Antibody substitutions against an AlpA family phage regulatory protein

The target is an AlpA family phage regulatory protein from Pseudomonadota: MPFHLPPPTNLDTLPNGCLIPVRDVARYTGIAIPTIWRWSASGRFPRAIRIGSRCTRWRIHEVRAWISDPTGWGTPHATEDSQ

The starting antibody Fv, numbered sequentially along each chain, is: VH: QVQLQQSDAELVKPGASVKISCKASGYTFTSKGMHWVKQKPEQGLEWIGYIHPGKGIIKYNEKFKGKATLTADKSSSTAYMQLNSLTSEDSAVYFCKMGIVGYWGQGTTLTVSS VL: DIVMTQSQKFMSTSLGNRVSVTCKASQNIFKLLAWFQQKPGQSPKTLIYSASYRVSGVPDRFTGSGSGTDFTLTINNVQSEDLAEYFCQQYIDAPYTFGGGTKLEIK

Predicted complex (target, then binder):
Amino acid sequence: MPFHLPPPTNLDTLPNGCLIPVRDVARYTGIAIPTIWRWSASGRFPRAIRIGSRCTRWRIHEVRAWISDPTGWGTPHATEDSQ
Amino acid sequence: QVQLQQSDAELVKPGASVKISCKASGYTFTSKGMHWVKQKPEQGLEWIGYIHPGKGIIKYNEKFKGKATLTADKSSSTAYMQLNSLTSEDSAVYFCKMGIVGYWGQGTTLTVSS
Amino acid sequence: DIVMTQSQKFMSTSLGNRVSVTCKASQNIFKLLAWFQQKPGQSPKTLIYSASYRVSGVPDRFTGSGSGTDFTLTINNVQSEDLAEYFCQQYIDAPYTFGGGTKLEIK
């Protein structure tokens, strides 16, 4: 079987229960992949979900909520200000 | 239907304080941050800060720290902004706003007049 | 603070025309930009979020584009009810600053 990536998914039509990889998160949000990892780790962006030992995904409904109101994510403001 | 009903216009003297209310209905009050925005004629919009009633997060524009105090009452689904030590520079229309993307209140006109 | 610049304070056009309102950020904000419409005597109304997503109920003649630092709100087939002031707002970092606004006049 030839190896190839699947066609780009129309992210606007995915059900809220879908999980998406970092490449699709970057496409949906416009955020650079390294920034997605850093902000997910710090709580500024939705947390990644680890599926198995080497597979990482994001809940698309959280990504959508973040896009419309990122102020709902993160630690208290005082913590972010101290960095 | 989401509605943000703000308190009535205020006419006050310099040095006083006011507390502007924003009563929310049509959504779960604790699920979203409530933002406050100042609008002066001919000068545009300034973000004051937000309070997230469910998460207890409060964040201020540094320019408004000490001027504005944000609170929320979950039982009445009402957010409040208190403005202290009023001067003529505080005369403006103040809006509450549900999240970054969402409905705006009707605005509360504050006039500080000697 | 991130400075949001709308270089045109006023724009004048005729019914049916296309206009573009521009907004420039002083640093990369990715796509975290919203557009608002404020008609005279009214509260602002959200048109666009995440640079290009229309809020439900906003006519499809309003389109947003851009990423990084340069953003555009395009109004196709301008209608008389589009007489308003248009503001951009970045929401990547507090304080969540607004552009200075662009007033659209209909000849």
């Amino acid at each position: 079987m030839p190896f190839h990536l699947p066609p780009p998914t129309n992210l606007d039509t995915l059900p809220n229960g879908c999980l998406i990889p970092v490449r699709d998160v970057a496409r949906y949000t416009g955020i650079a992949i390294p920034t997605i990892w850093r902000w997910s780790a710090s709580g500024r962006f939705p947390r990644a979900i680890r599926i198995g030992s080497r597979c990482t995904r994001w809940r698309i409904h959280e990504v959508r909520a973040w896009i419309s109101d990122p102020t709902g994510w993160g630690t208290p403001h005082a913590t972010e200000d101290s960095q | 239907q989401v509605q943000l009903q703000q308190s009535d216009a205020e006419l006050v003297k310099p040095g006083a304080s006011v507390k502007i209310s924003c009563k929310a209905s049509g959504y779960t009050f604790t699920s979203k941050g409530m933002h406050w925005v100042k609008q002066k004629p001919e000068q545009g919009l300034e973000w004051i800060g937000y309070i997230h009633p469910g998460k207890g997060i409060i964040k201020y524009n540094e320019k408004f720290k000490g001027k504005a105090t944000l609170t929320a009452d979950k039982s009445s689904s009402t957010a409040y902004m208190q403005l202290n030590s009023l001067t003529s520079e505080d005369s403006a229309v103040y809006f509450c706003k549900m999240g970054i993307v969402g409905y705006w209140g009707q605005g509360t006109t504050l006039t500080v007049s000697s | 603070d991130i400075v949001m610049t709308q270089s045109q304070k006023f724009m004048s056009t005729s019914l049916g025309n296309r206009v573009s309102v521009t907004c420039k950020a002083s640093q990369n904000i990715f796509k975290l930009l919203a557009w608002f419409q404020q008609k005279p005597g009214q509260s602002p109304k959200t048109l666009i979020y995440s640079a290009s997503y229309r809020v439900s109920g906003v006519p499809d003649r309003f389109t947003g584009s851009g990423s990084g630092t340069d953003f555009t709100l395009t109004i196709n087939n301008v209608q008389s009810e589009d007489l308003a002031e248009y503001f951009c707002q970045q929401y990547i970092d507090a304080p969540y600053t607004f552009g200075g606004g662009t007033k659209l006049e209909i000849k």

Nothing here is measured in a lab: structures are computed, and each effect is judged by how a prediction model rates the interface.

VH Gly33 and Gly99 graze target Asp69, while VL Ile92 rests on target Trp39 and hydrogen-bonds through its backbone to Arg44. What do VH p.Gly33Glu, VH p.Gly99Pro and VL p.Ile92Pro do? Predicted binding is sharply reduced. The complex cannot be modelled reliably, so contacts offer no explanation, though glutamate may repel Asp69 and the prolines may distort their loops.

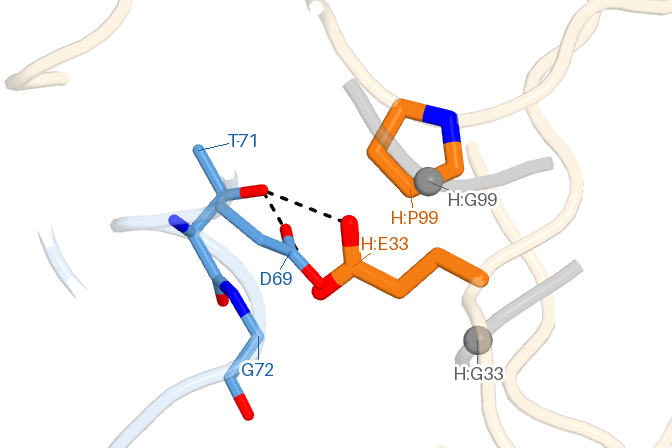
VH p.Gly33Glu and p.Gly99Pro with target Asp69, Thr71 and Gly72; close-ups show old side chains gray, new ones orange and target residues blue. Only one of the repeated predictions is pictured each time, with dashes for its possible hydrogen bonds; the discussion ignores those that don't recur across predictions.

VL Leu32 lies against target Trp66, and VL Asp93 forms a salt bridge with target Arg44. How do VL p.Leu32His and p.Asp93Pro fare? The variant scores below the parent, which is still the starting design. The pose shifts: His32 bonds to the target's Thr29 backbone, Pro93 has no steady partner, and VL Ile92 leaves Trp39 and Arg44. The new bond probably cannot repay those losses.

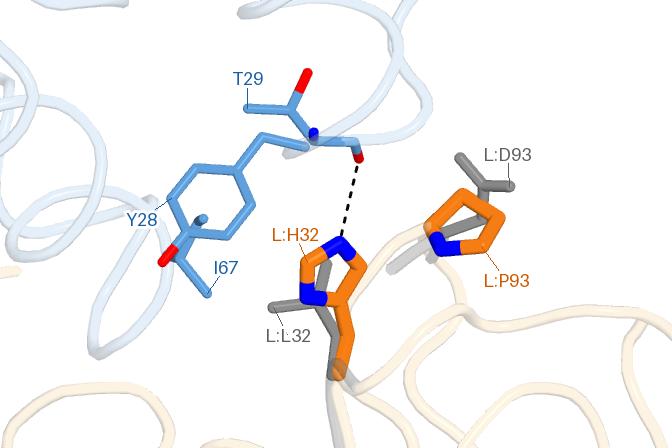
VL p.Leu32His and p.Asp93Pro with target Tyr28, Thr29 and Ile67, the old binder overlaid on the new pose.

VH Tyr50 touches target Thr71 and bonds to its backbone; VH Ile57 and VL Ser50 only brush target Gly74 and Ile67, respectively. What follows from VH p.Tyr50His, VH p.Ile57Pro and VL p.Ser50Gln? Predicted binding is essentially unchanged, and the parent stays. His50 keeps the contact without the bond, Pro57 meets target Thr75, and Gln50 bonds to the target backbone at Tyr28 and Thr29. Gains and losses may cancel.

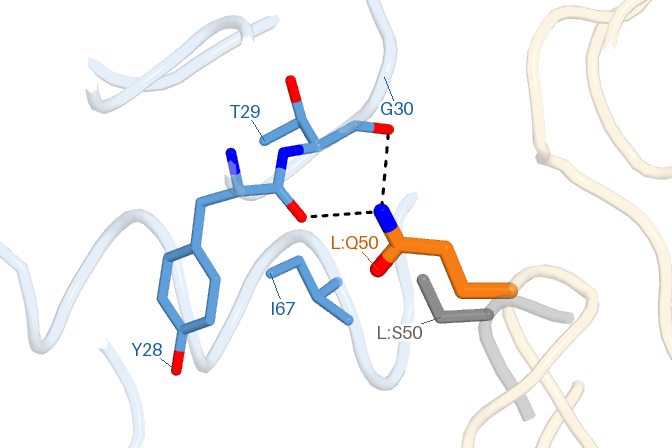
VL p.Ser50Gln with target Tyr28, Thr29, Gly30 and Ile67.

VL Phe30 covers target Gly30, Ile31, Thr35 and Trp39, the residue that VL Ile92 also leans on. What happens with VL p.Phe30Leu and p.Ile92Trp? The modelled interface deteriorates. Leu30 retains only Ile31. Trp92 still meets Trp39, but its backbone bond and the neighboring salt bridge to Arg44 disappear. Leucine may give up packing with nothing in return, and tryptophan may be too bulky.

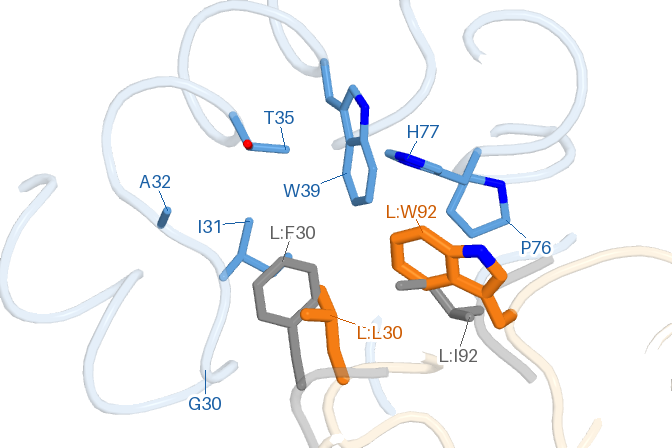
VL p.Phe30Leu and p.Ile92Trp with target Ile31, Thr35 and Trp39.

VH Lys55 bonds to the backbone of target Gly72, and VL Lys31 rests on target Gly30. How do VH p.Lys55Thr and VL p.Lys31His compare with the parent? The result is expected to be a weaker binder. His31 adds a bond to the target's Thr29 backbone, but Thr55, probably too short, loses its contact, and VL Phe30 leaves target Ile31.

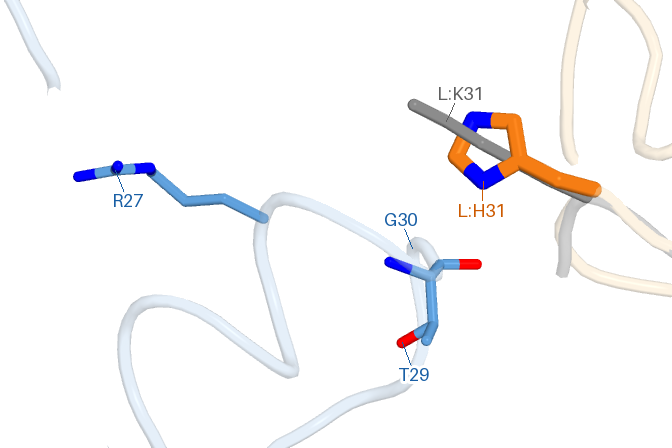
VL p.Lys31His with target Arg27, Thr29 and Gly30.

With VH Gly99 near target Asp69 and VL Leu32 against target Trp66, what do VH p.Gly99Lys and VL p.Leu32Val bring? Predicted binding is much weaker, and no dependable pose emerges. Lysine could in principle pair with Asp69, but there may be no room for it, while valine may fall short of Trp66.

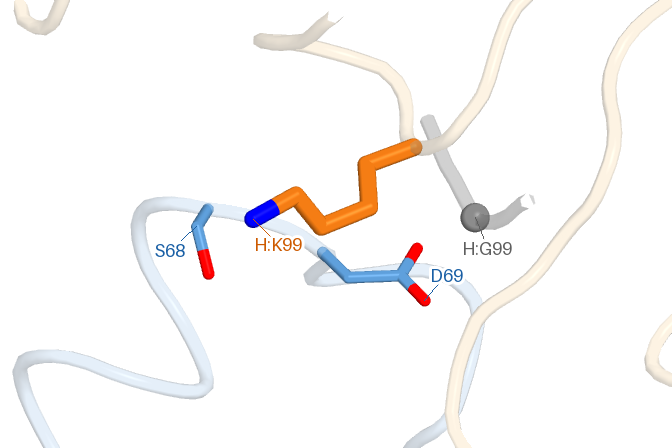
VH p.Gly99Lys with target Ser68 and Asp69.

VH Tyr50 bonds to the target backbone at Thr71; VL Tyr91 does so at Ile67 and also touches Pro70. What is the effect of VH p.Tyr50Phe and VL p.Tyr91Trp? The variant scores level with the parent and is not kept. Both bonds vanish, but the rings stay in contact and VH Ile100 gains target Pro70. In this pose, packing seems able to stand in for the hydroxyls.

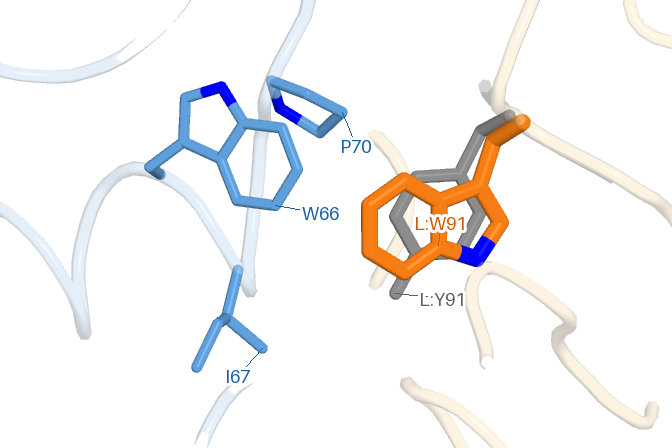
VL p.Tyr91Trp with target Trp66, Ile67 and Pro70.

VH Ile57 skims target Gly74, VH Lys59 bonds to target His77, and VL Ile92 contacts target Trp39 and Arg44. Where do VH p.Ile57Thr, VH p.Lys59Ser and VL p.Ile92Trp lead? The design scores far below the parent. With no trustworthy pose the cause is unclear, although Trp92 has now appeared in two setbacks.

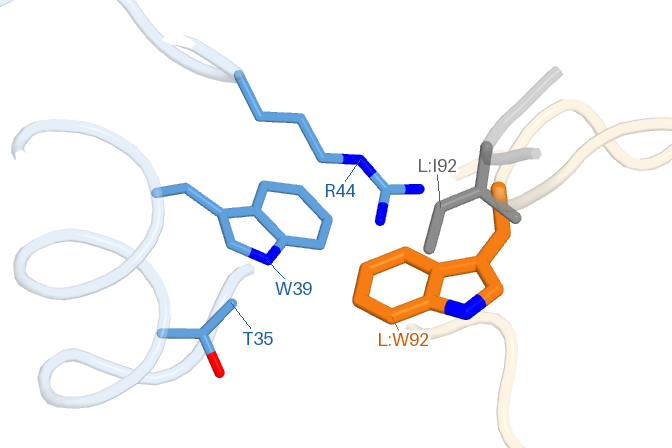
VL p.Ile92Trp with target Thr35, Trp39 and Arg44.

VL Lys31 sits against target Gly30. What does VL p.Lys31Arg do alone? Predicted binding is about the same, so the parent remains. Arginine makes the same contact, as suits a swap between long, positively charged side chains.

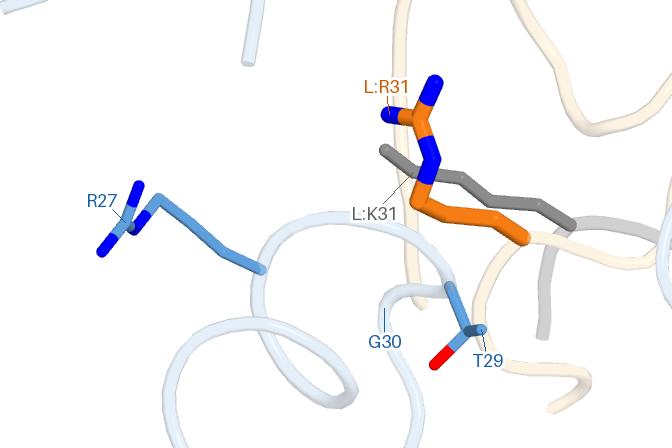
VL p.Lys31Arg with target Arg27, Thr29 and Gly30.

VL Phe30 spans target Gly30, Ile31, Thr35 and Trp39, whereas VL Ser52 has no steady partner. What comes of VL p.Phe30Gln and p.Ser52Ala? Predicted binding is improved, and this design becomes the parent. Gln30 keeps Ile31 and hydrogen-bonds to target Thr35 and the Ala32 backbone, which leucine's side chain cannot do. VH Lys32 gains a bond to target Ser68, and the VL Lys31 backbone bonds to that of target Gly30. Ala52 makes no steady contact, so glutamine is the likelier contributor, though it is not tested alone.

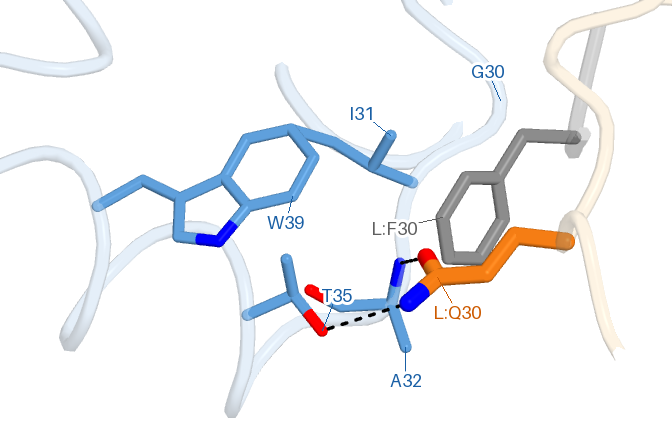
VL p.Phe30Gln with target Ile31, Ala32 and Thr35.

In this parent, VL Lys31 holds target Gly30, VL Tyr53 touches target Tyr28 and bonds to the Arg27 backbone, and VL Ala94 has no steady contact. How do VL p.Lys31Arg, p.Tyr53Phe and p.Ala94Leu fare together? The modelled interface improves, and all three are carried forward. Phe53 gives up the bond but adds target Pro8 and Thr9, Arg31 stays on Gly30, and Leu94 finds no partner. The pose shifts, letting VH Tyr50 bond to target Asp69 and the Gly72 backbone. That new fit may explain the gain, but no single substitution can be credited.

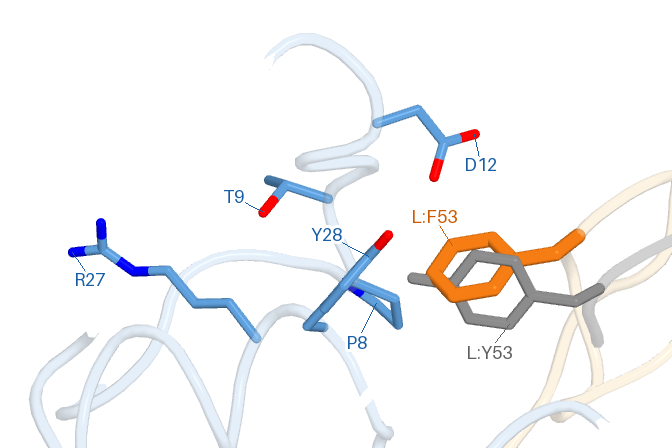
VL p.Tyr53Phe with target Pro8, Thr9, Arg27 and Tyr28.

The VH Gly33 backbone now bonds to target Asp69, and VH Tyr50 nestles among target Asp69, Thr71 and Gly72. What do VH p.Gly33Phe and p.Tyr50Glu produce? This is expected to be a much weaker binder. Phe33 keeps its backbone bond and adds packing, but Glu50 puts a negative charge beside Asp69. The pose moves, and VH His35 and VL Tyr96 lose contacts with Thr71. Repulsion and crowding are both plausible causes.

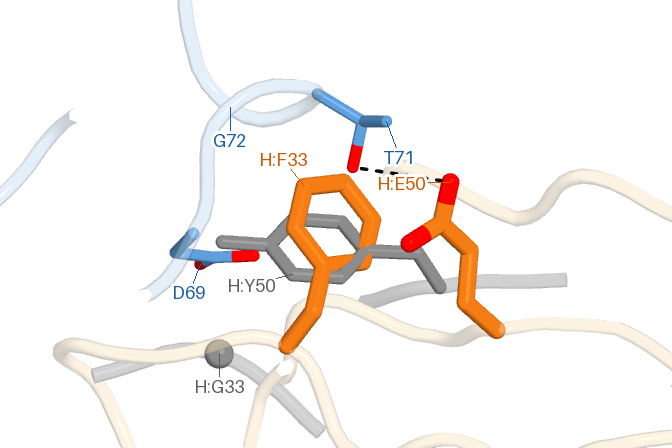
VH p.Tyr50Glu and p.Gly33Phe with target Asp69, Thr71 and Gly72.

VH Lys55 bonds to the target's Gly72 backbone, VL Arg31 touches target Gly30, and the framework residue VL Tyr49 touches target Ile67. What results from VH p.Lys55Thr, VL p.Arg31His and VL p.Tyr49Trp? Predicted binding is greatly reduced. The pose is too uncertain to interpret, but Thr55 with His31 has fared poorly before, so Trp49 need not be the cause.

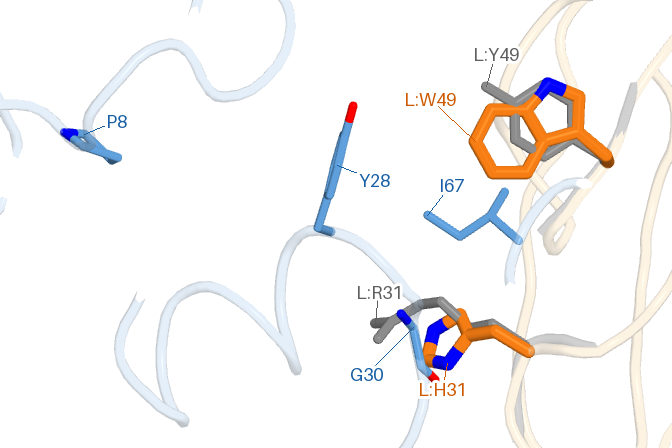
VL p.Arg31His and p.Tyr49Trp with target Pro8, Tyr28, Gly30 and Ile67.

VL Ile92 still lies on target Trp39, with its backbone bonded to Arg44. What does VL p.Ile92Phe do alone? Predicted binding is stronger, making this the new parent. Phe92 preserves both interactions, while VL Arg31 gains a bond to the target's Pro6 backbone and VL Ala52 meets Pro8; a backbone bond from VH Ile100 to target Ser68 is lost. A phenyl ring probably fits Trp39 well without tryptophan's bulk.

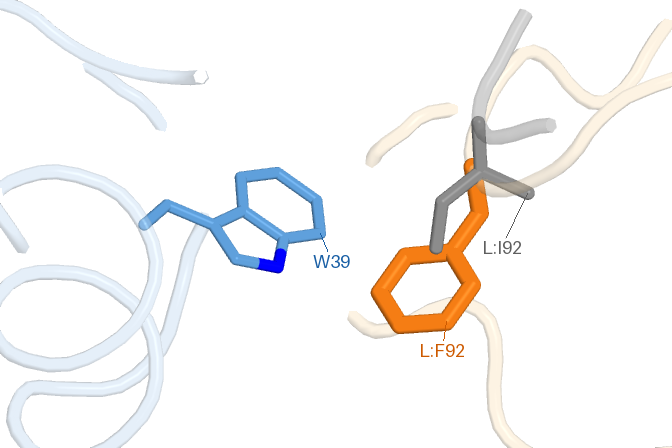
VL p.Ile92Phe with target Trp39.

VH Tyr50 bonds to target Asp69 and Gly72 and lies against Thr71. What is the outcome of VH p.Tyr50Gly? The variant scores below the parent. Gly50 makes no steady contact, and VH Lys59 and VL Tyr96 lose their bonds to Thr71, although VH His35 picks up Asp69. The ring appears to support its neighbors as well as making contacts itself.

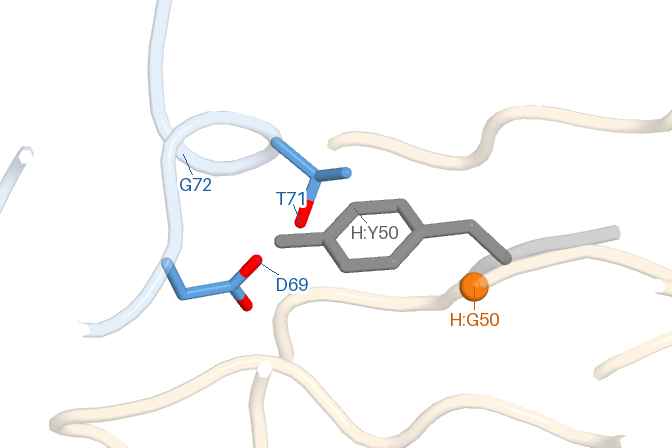
VH p.Tyr50Gly with target Asp69, Thr71 and Gly72.

VH Tyr50 bonds to target Asp69 and Gly72, VL Asp93 pairs with target Arg44, and VL Tyr96 bonds to target Thr71. What follows VH p.Tyr50Phe, VL p.Asp93Ser and VL p.Tyr96Phe? The modelled interface deteriorates severely. The pose shifts and all those polar links disappear, though both rings still touch Thr71. Phe50 was tolerated earlier, so either the hydroxyl matters more now that it reaches Asp69, or the other substitutions drive the loss.

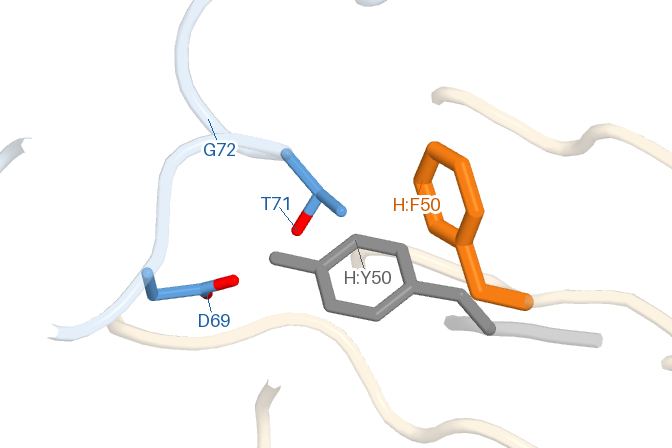
VH p.Tyr50Phe with target Asp69, Thr71 and Gly72.

VL Phe92 contacts target Trp39 and Arg44, VL Asp93 pairs with Arg44, and VL Tyr96 bonds to target Thr71. How do VL p.Phe92Tyr, p.Asp93Glu and p.Tyr96Phe compare? Predicted binding is weaker. Tyr92 keeps its contacts, but Glu93 only grazes Arg44 and Phe96 cannot form the Thr71 bond. The salt bridge seems to depend on side-chain length as well as charge.

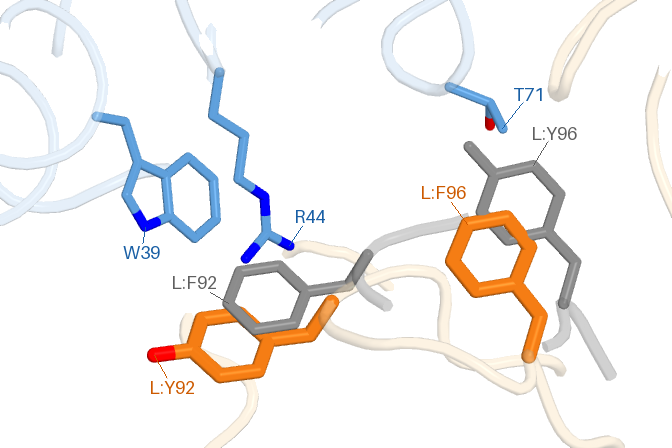
VL p.Phe92Tyr and p.Tyr96Phe with target Trp39, Arg44 and Thr71.

VH Lys59 bonds to the backbone of target Thr71. What does VH p.Lys59Ser do alone? Predicted binding is reduced. Ser59 has no steady contact, VH His35 leaves Thr71, and VH Tyr50 loses target Asp69. Lysine's reach probably helps hold this target loop in place.

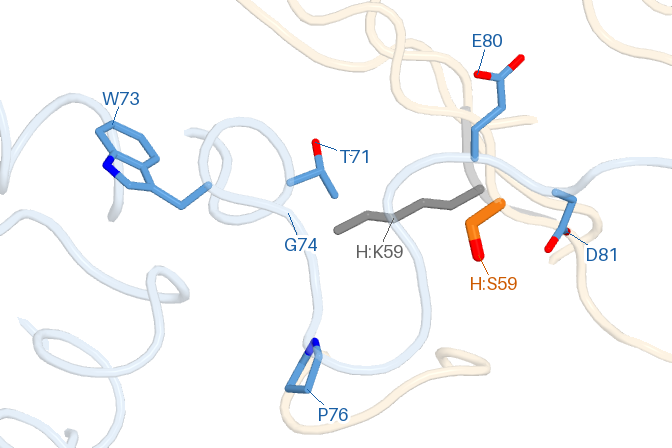
VH p.Lys59Ser with target Thr71, Trp73 and Gly74.

The best design is the parent that emerges from the VL p.Ile92Phe round. It scores far above the start and has a confidently predicted interface. VH is unaltered, and VL carries p.Phe30Gln, p.Lys31Arg, p.Ser52Ala, p.Tyr53Phe, p.Ile92Phe and p.Ala94Leu.

Its sequence is: VH: QVQLQQSDAELVKPGASVKISCKASGYTFTSKGMHWVKQKPEQGLEWIGYIHPGKGIIKYNEKFKGKATLTADKSSSTAYMQLNSLTSEDSAVYFCKMGIVGYWGQGTTLTVSS VL: DIVMTQSQKFMSTSLGNRVSVTCKASQNIQRLLAWFQQKPGQSPKTLIYSAAFRVSGVPDRFTGSGSGTDFTLTINNVQSEDLAEYFCQQYFDLPYTFGGGTKLEIK

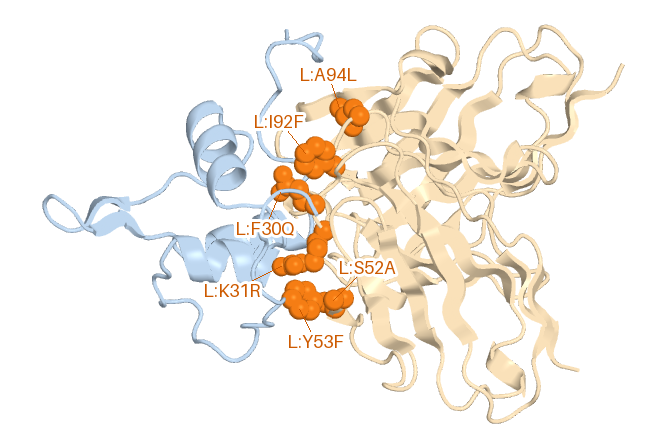
The whole final complex, with the target pale blue, the binder pale orange and side chains that differ from the start as orange spheres.

Along the target's Ser68 to Gly72 stretch, the predictions favor aromatic rings with hydrogen-bonding groups, VH Tyr50 and VL Tyr96, supported by long lysines at VH 55 and 59. Single substitutions back this for VH 50 and 59. At target Trp39 and Arg44, they favor phenylalanine at VL 92 beside a short acid, VL Asp93. From combined changes, they also favor a polar Gln30 in VL facing target Ala32 and Thr35, a retained VL Leu32 against Trp66, and VL Arg31 and Phe53 against the target's proline-rich N-terminal segment.

The predictions argue against an acid near target Asp69 and against shortening VH Tyr50 to glycine or VH Lys59 to serine. On evidence from combinations only, they also discourage replacing the glycines at VH 33 and 99, putting tryptophan or proline at VL 92, pairing VH Thr55 with VL His31, and giving up the Arg44 salt bridge.